# A nanobody against bacterial tRNA-specific adenosine deaminase

The target is a bacterial tRNA-specific adenosine deaminase, an enzyme that converts adenosine to inosine in tRNA.

Target sequence: MRSDFDEKFMRHALSLADKAESLGEIPVGAVLVDSEGNILGEGWNFSITENDPTAHAEIVALRNAAKKVQNYRLLNTTLYVTLEPCTMCAGAILHSRIQRLVFGASDYKTGAVGSRFHFLMIIK

Starting nanobody: QVQLQESGGGLVQPGGSLRLSCAASGSTFSDYPMGWYRQPPGKQREWVATIRKDGGTNYADSVKGRFAISRDNAKNTVYLQMNDLKPEDTAVYYCNAVTMYYDSWGQGTQVTVSS

Folding the sequences together gives this model.
């Protein structure tokens, strides 16, 4: 169950990374999902397009999700991101109170079967 | 949110040409990246072309040299010139506008390449 969700949503995040790449951005995508499998927020890298050094996929996904649920605390959610978050995004992730972080390995671009995912449980 | 309406699809013979248009309207539309995607019968939607805010363009390998994306910001319209069309280009073509927080999609226009 959880591993099926993680594979599904990491592939979704990879599709968002492809969108970022098509826009000339660093190919990073992110999606925040609740415990029932509903997507709460999507994000793709947009820093170059908006001249915004904070417009990383993770930040965008968290902002979209918070607006959708009308709460900046995103309890009982999992964030999927195609690349390990930087220090800025890690801080935002902690403030958002998400439960789990799943991030992709460096070979996400190949689409290799059995791509390794890393995860971090975030205890409130 | 921006609303998008595609037009210009139709039936064309292999080797032919079509020009798709995408008119944008809504609360704010300006220099956002715009793109074209397509969904072939029985397949997932796939990226075709993007025109960025600065006017730079990107294309999927399958259409490079045959398709050209352009935009007219004064008319809030994006175009896809499709030349040397092949049966595998048959699909519903969707216009896409991308902002930092979301993207918007049109309803699609059918392009059929068949003899």
């Amino acid at each position: 169950m959880r591993s099926d969700f993680d594979e599904k949503f990491m592939r979704h995040a990879l599709s968002l990374a492809d969108k970022a790449e098509s826009l000339g951005e660093i190919p990073v995508g992110a999606v925040l999902v609740d415990s029932e499998g509903n997507i709460l927020g999507e994000g793709w890298n947009f820093s170059i397009t908006e001249n915004d050094p904070t417009a990383h996929a993770e930040i965008v996904a968290l902002r979209n999700a918070a607006k959708k649920v009308q709460n900046y605390r995103l309890l009982n959610t999992t964030l999927y991101v195609t690349l390990e978050p930087c220090t800025m995004c890690a801080g935002a992730i902690l403030h958002s109170r998400i439960q789990r972080l799943v991030f992709g390995a460096s070979d996400y671009k190949t689409g290799a079967v059995g791509s390794r995912f890393h995860f971090l449980m975030i205890i409130k | 949110q921006v609303q998008l309406q595609e037009s210009g699809g139709g039936l064309v013979q292999p080797g032919g040409s079509l020009r798709l248009s995408c008119a944008a309207s809504g609360s704010t539309f300006s220099d956002y990246p715009m793109g074209w995607y397509r969904q072939p019968p029985g397949k997932q939607r796939e990226w075709v072309a993007t025109i960025r805010k600065d006017g730079g363009t990107n294309y999927a390998d399958s259409v490079k040299g045959r398709f050209a994306i352009s935009r007219d910001n004064a008319k809030n319209t994006v175009y896809l010139q499709m030349n040397d069309l092949k049966p595998e280009d048959t699909a519903v073509y969707y216009c896409n506008a991308v902002t930092m927080y979301y993207d918007s999609w049109g309803q699609g226009t059918q392009v059929t390449v068949s003899s």

The site combines helical target residues (K19, S22, L23, I48 to E50, V60, N64) with W44 on a strand and F46 in a loop. Numbering is sequential along each chain, so it may differ from antibody conventions, and all mutations are in the binder. Every structure and outcome here comes from computation, with nothing measured in an assay.

## CDR3 and CDR2 around target L23

When V98T+Y102F+D103Y is introduced into the starting design, the predicted complex is much weaker. Binder V98 sits against target L23, W44 and F46, while binder D103 pairs with target K19 and touches W44. Binder Y102 only grazes the target. The mutant has no reliable pose, perhaps because it loses the salt bridge and puts a hydroxyl in a greasy patch.

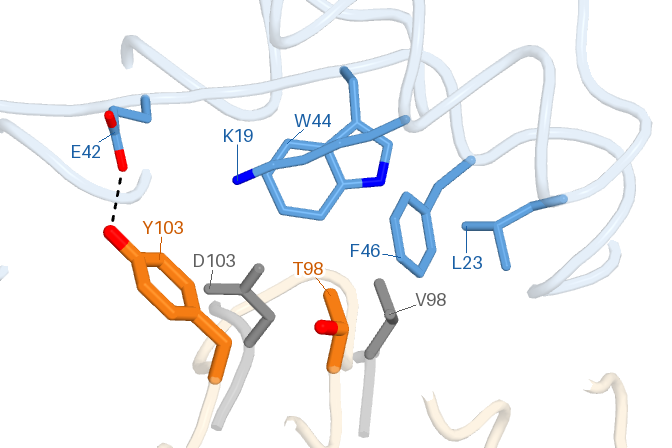
V98T and D103Y near target K19, L23, W44 and F46, with old side chains gray, new ones orange and target residues blue. These views use one predicted model apiece and draw its polar contacts as dashes; the text counts only contacts that most of the models share.

Applied to the starting design, T50N+V98Y+D103E is predicted to benefit binding, and it becomes the best design so far. In CDR2, T50 lies against target S22 and L23, whereas N50 adds a hydrogen bond to the L23 backbone, as does binder N58. Binder Y98 covers target L23 and F46, and E103 keeps the salt bridge to target K19, though both give up target W44. The new backbone bonds may help, but no mutation is tested alone.

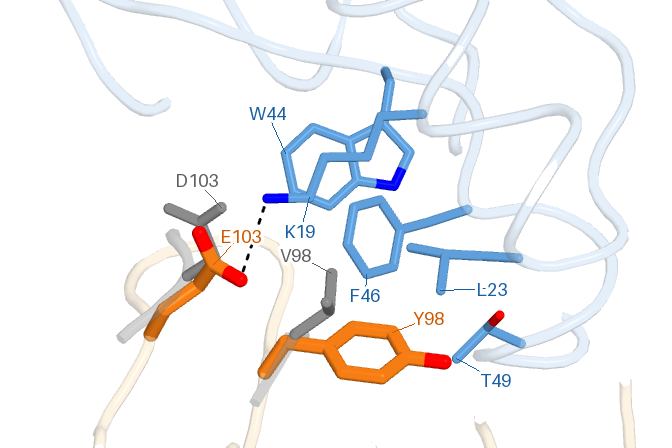
V98Y and D103E near target K19, L23, W44 and F46.

With N50R+K53F+E103L in place, the binder is expected to bind far worse. The model cannot place it confidently. Three polar links are at stake: binder N50 to the target L23 backbone, binder K53 to target E50, and binder E103 to target K19. Phenylalanine and leucine cannot form those salt bridges.

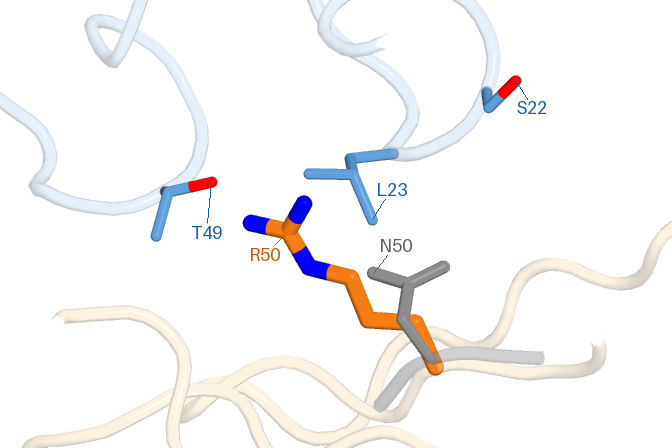
N50R, overlaid on the earlier pose, near target S22, L23 and T49.

## The target's F46 and I48 surface

Taken together, N50T+R52K+M100R appears to strongly disfavor binding in the model, leaving no dependable pose. Binder N50 loses its amide, and R52, which rests on target I48, gets shorter. Binder M100 lies across target F46, E50 and V60, so arginine may bring charge into a partly hydrophobic spot.

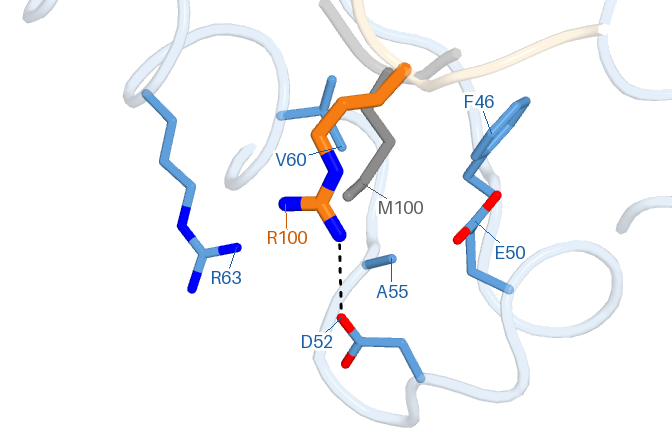
M100R near target F46, E50, V60 and R63.

When Y98M+T99M+M100L is introduced, the modelled complex is far weaker and its pose uncertain. Binder T99 hardly reaches target F46, but Y98 and M100 both lean on it. Their replacements are hydrophobic too, which suggests that shape matters as well as greasiness.

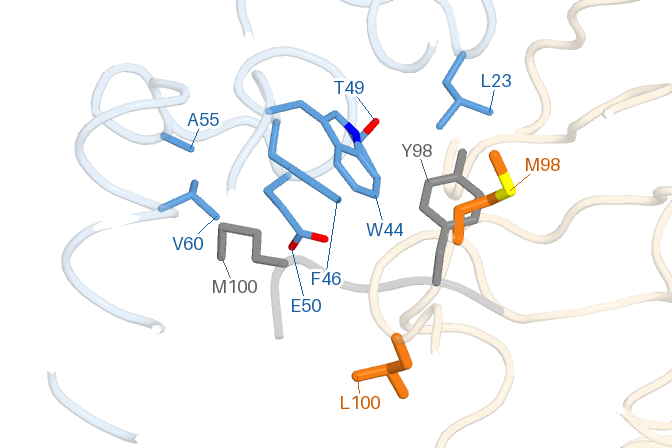
M100L and Y98M, overlaid on the earlier pose, near target L23, F46 and V60.

Applied to the best design so far, R52Y+T99S+Y101H is predicted to help binding, and all three mutations are kept. Where binder R52 touches only target I48, Y52 rests on I48 and T49 and hydrogen-bonds to the L23 backbone. Binder 101 trades packing on target K67 for a hydrogen bond to N64, while 99 stays marginal. Either new bond could contribute.

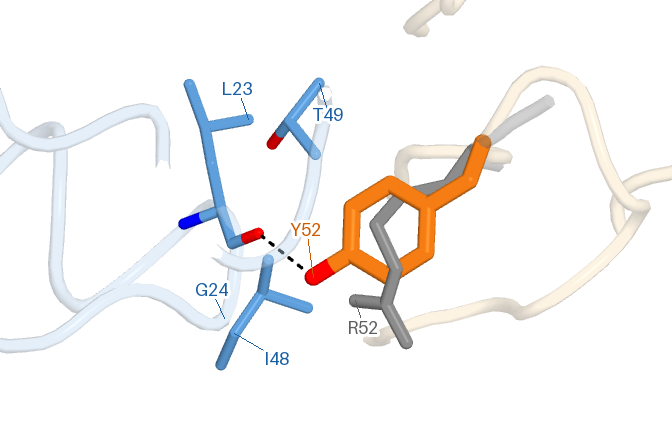
R52Y near target L23, G24, I48 and T49.

## Contacts with target L23, T49 and N64

With N50Y+K53G+H101F in place, predicted binding is much worse, and no trustworthy pose emerges. Binder N50 sits against target L23, where tyrosine may be too bulky. Glycine removes binder K53's salt bridge to target E50, and phenylalanine cannot make H101's hydrogen bond to target N64.

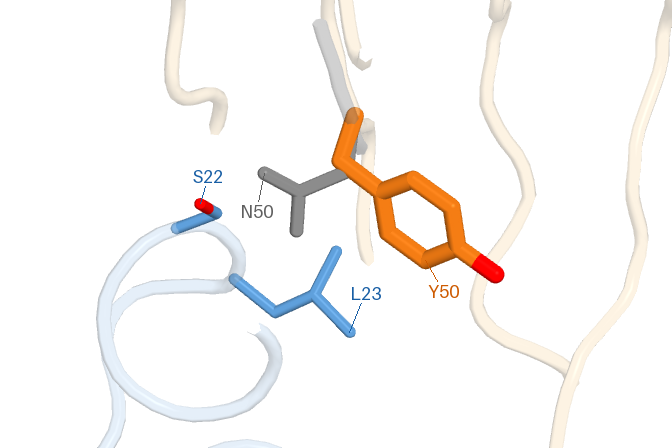
N50Y, overlaid on the earlier pose, near target S22 and L23.

As a set, P33H+N50L+Y98V appears highly unfavorable for computed binding. CDR1 residue P33 touches target T49, binder N50 touches target L23, and binder Y98 spans target L23 and F46. With no settled pose to inspect, crowding by histidine, loss of the amide and loss of the ring all remain possible causes.

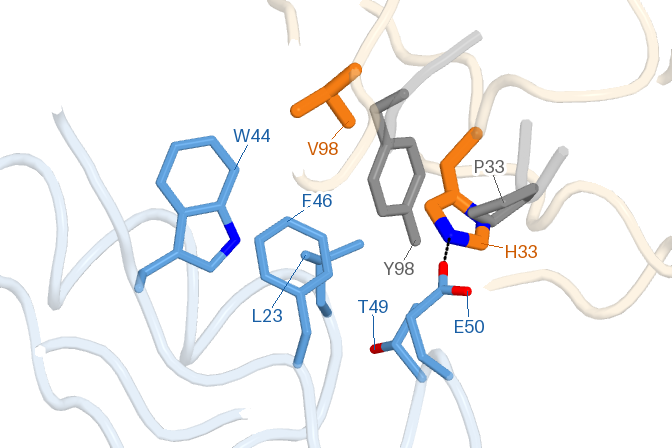
Y98V and P33H near target L23, F46 and T49.

When Y98F+H101L+E103W is introduced, the predicted complex is far weaker, again without a credible pose. Binder 98 keeps its ring, but 101 loses its hydrogen bond to target N64 and 103 its salt bridge to target K19. The result therefore says little about the tyrosine hydroxyl itself.

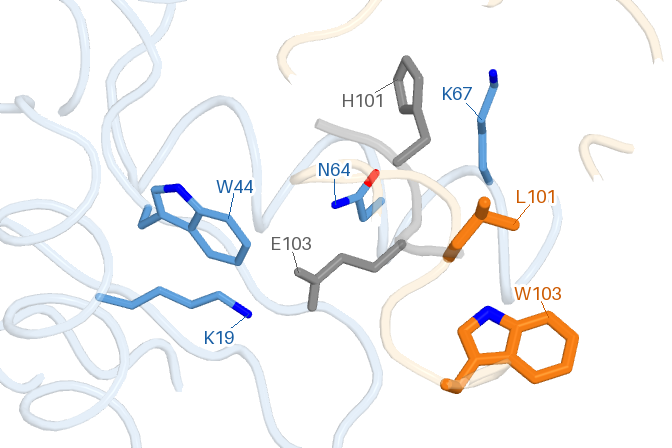
E103W and H101L, overlaid on the earlier pose, near target K19, W44 and N64.

## CDR1 and the CDR3 loop

Applied to this binder, P33A+Y102S is predicted to be beneficial, making it the best design so far. Binder A33 only brushes target T49, which P33 sits against, and neither residue at 102 holds a steady target contact. The contacts do not explain the gain.

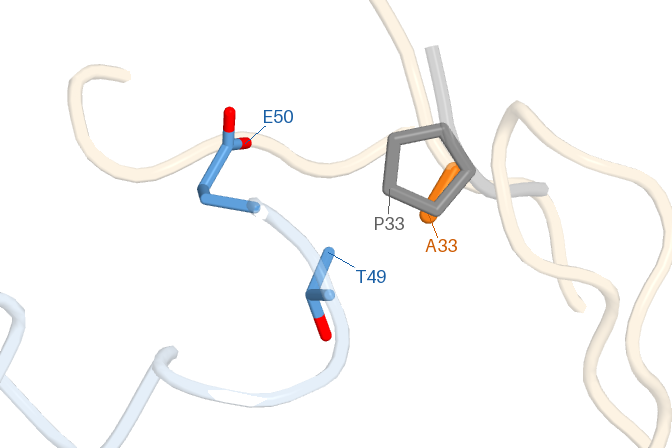
P33A near target T49 and E50.

With Y98V+S99N in place, the binder is expected to bind much worse. V98 keeps target L23 and F46 and adds W44, while N99 only skims the target. Binder W47 gains a hydrogen bond to the target S22 backbone, but binder N50 and N58 both lose theirs to L23. A CDR3 change may thus shift how CDR2 sits.

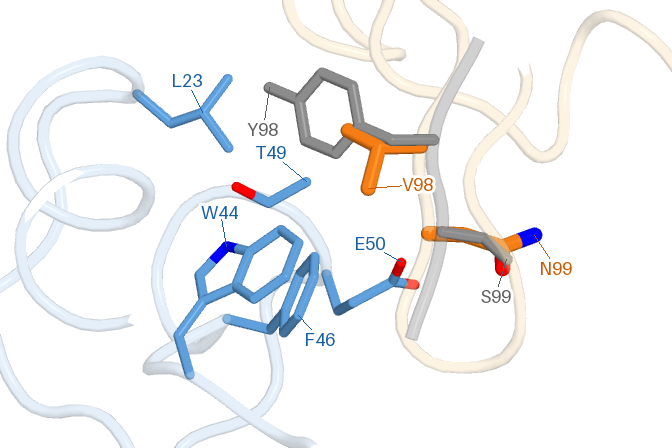
Y98V and S99N near target L23, W44, F46 and E50.

Taken together, S99T+M100G+H101W appears to disfavor predicted binding heavily. Binder 99 remains peripheral. G100 gives up methionine's packing on target F46, E50 and V60, and its backbone hydrogen bond moves from target N64 to E50. W101 also leaves N64 for E50. Losing both the packing and the N64 bonds is a likely explanation.

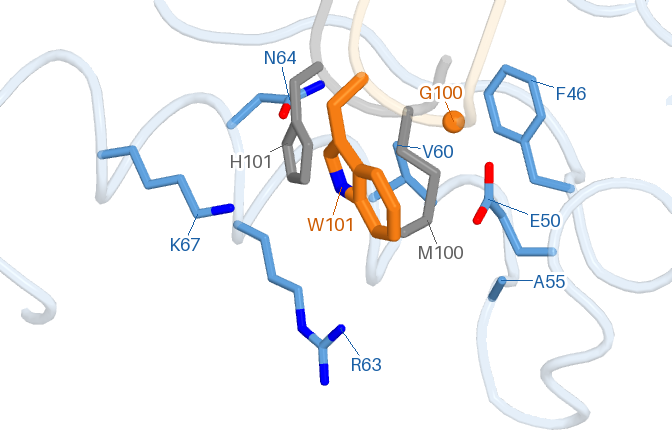
M100G and H101W near target F46, E50, V60 and N64.

## CDR2 and the target backbone

When Y52W+D54G+S99I is introduced, the modelled complex is much weaker and cannot be placed reliably. Binder D54 and S99 scarcely touch the target, whereas Y52 bonds to the target L23 backbone and covers I48 and T49. Tryptophan lacks that hydroxyl, although glycine and isoleucine could also alter the loops.

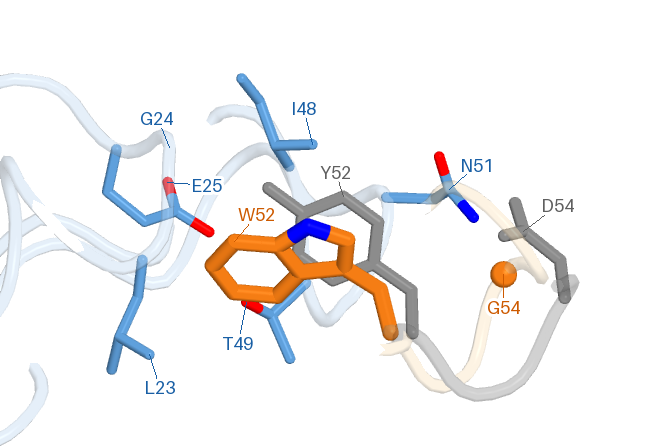
Y52W and D54G, overlaid on the earlier pose, near target L23, I48, T49 and N51.

Applied to the best design so far, N58T+M100V is predicted to be very detrimental. T58 no longer contacts the target steadily, and binder N50 also loses its bond to the target L23 backbone. V100 keeps target F46, E50 and the backbone bond to N64, but misses V60. Both replacements may simply be too short.

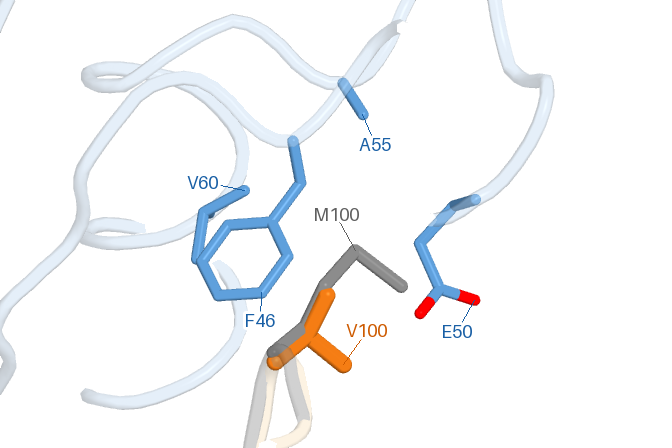
M100V near target F46, E50 and V60.

With N50L+N58S in place, expected binding is far worse, with no clear pose. Both binder asparagines hydrogen-bond to the target L23 backbone. Leucine's side chain cannot do this and serine may not reach, which supports a role for the pair without separating them.

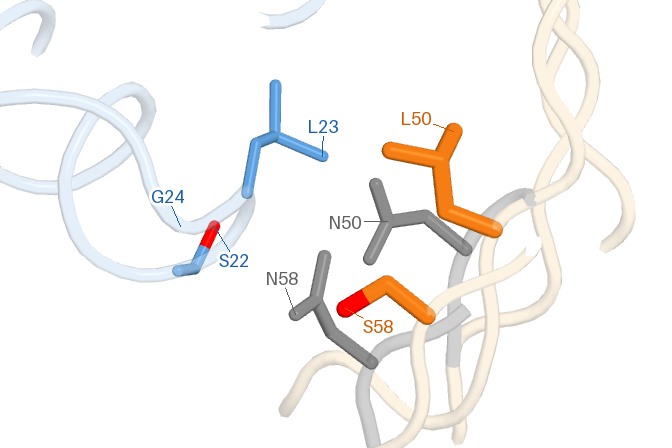
N50L and N58S near target S22, L23 and G24.

As a group, N50D+S99L+E103Q appears to strongly disfavor binding in the model, and the pose is unresolved. Aspartate resembles binder N50 in shape but cannot donate a hydrogen bond to the target L23 backbone. Glutamine removes the charge facing target K19, and leucine adds bulk at a position that only grazes target F46.

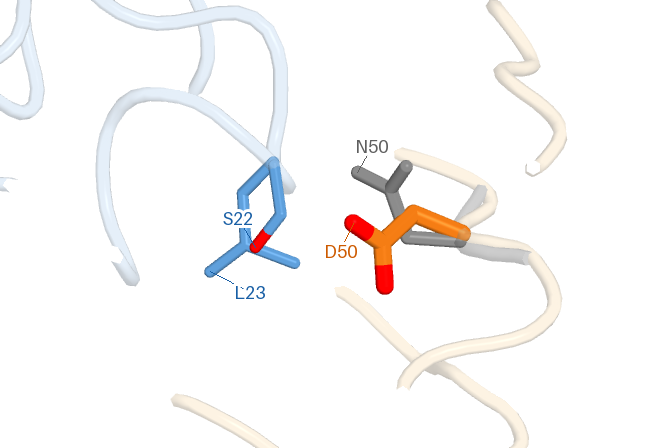
N50D, overlaid on the earlier pose, near target S22 and L23.

## The whole interface

The overall best design carries P33A+T50N+R52Y+V98Y+T99S+Y101H+Y102S+D103E. It is predicted to bind far better than the start, with moderate confidence in the interface.

Its sequence: QVQLQESGGGLVQPGGSLRLSCAASGSTFSDYAMGWYRQPPGKQREWVANIYKDGGTNYADSVKGRFAISRDNAKNTVYLQMNDLKPEDTAVYYCNAYSMHSESWGQGTQVTVSS

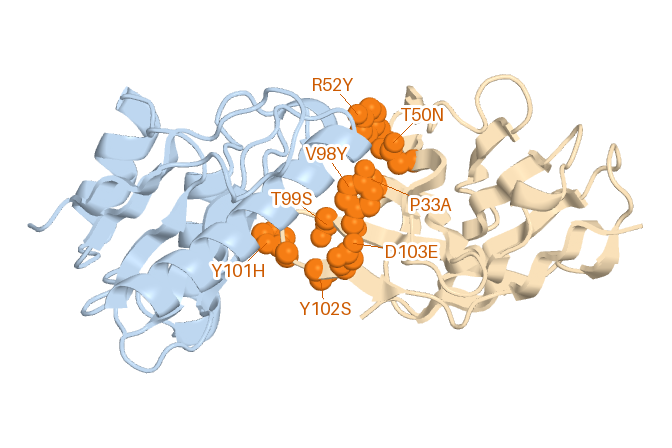
The final complex, with the target pale blue, the binder pale orange and the changed side chains as orange spheres.

Since every mutant combines changes, preferences at single positions are inferences. The predictions favor hydrogen-bond donors around the target L23 backbone, supplied by binder N50, Y52 and N58, with W47 resting on target S22. They favor tyrosine at binder 98 over target L23 and F46, and a long, uncharged methionine at 100 reaching target V60. Around that core, binder K53 pairs with target E50, H101 bonds to target N64, and E103 pairs with target K19. Small residues are tolerated at binder 33, 99 and 102.

The predictions argue against neutralizing either salt bridge, removing the CDR2 donors, shortening or charging binder 100, and putting a purely hydrophobic side chain at 101.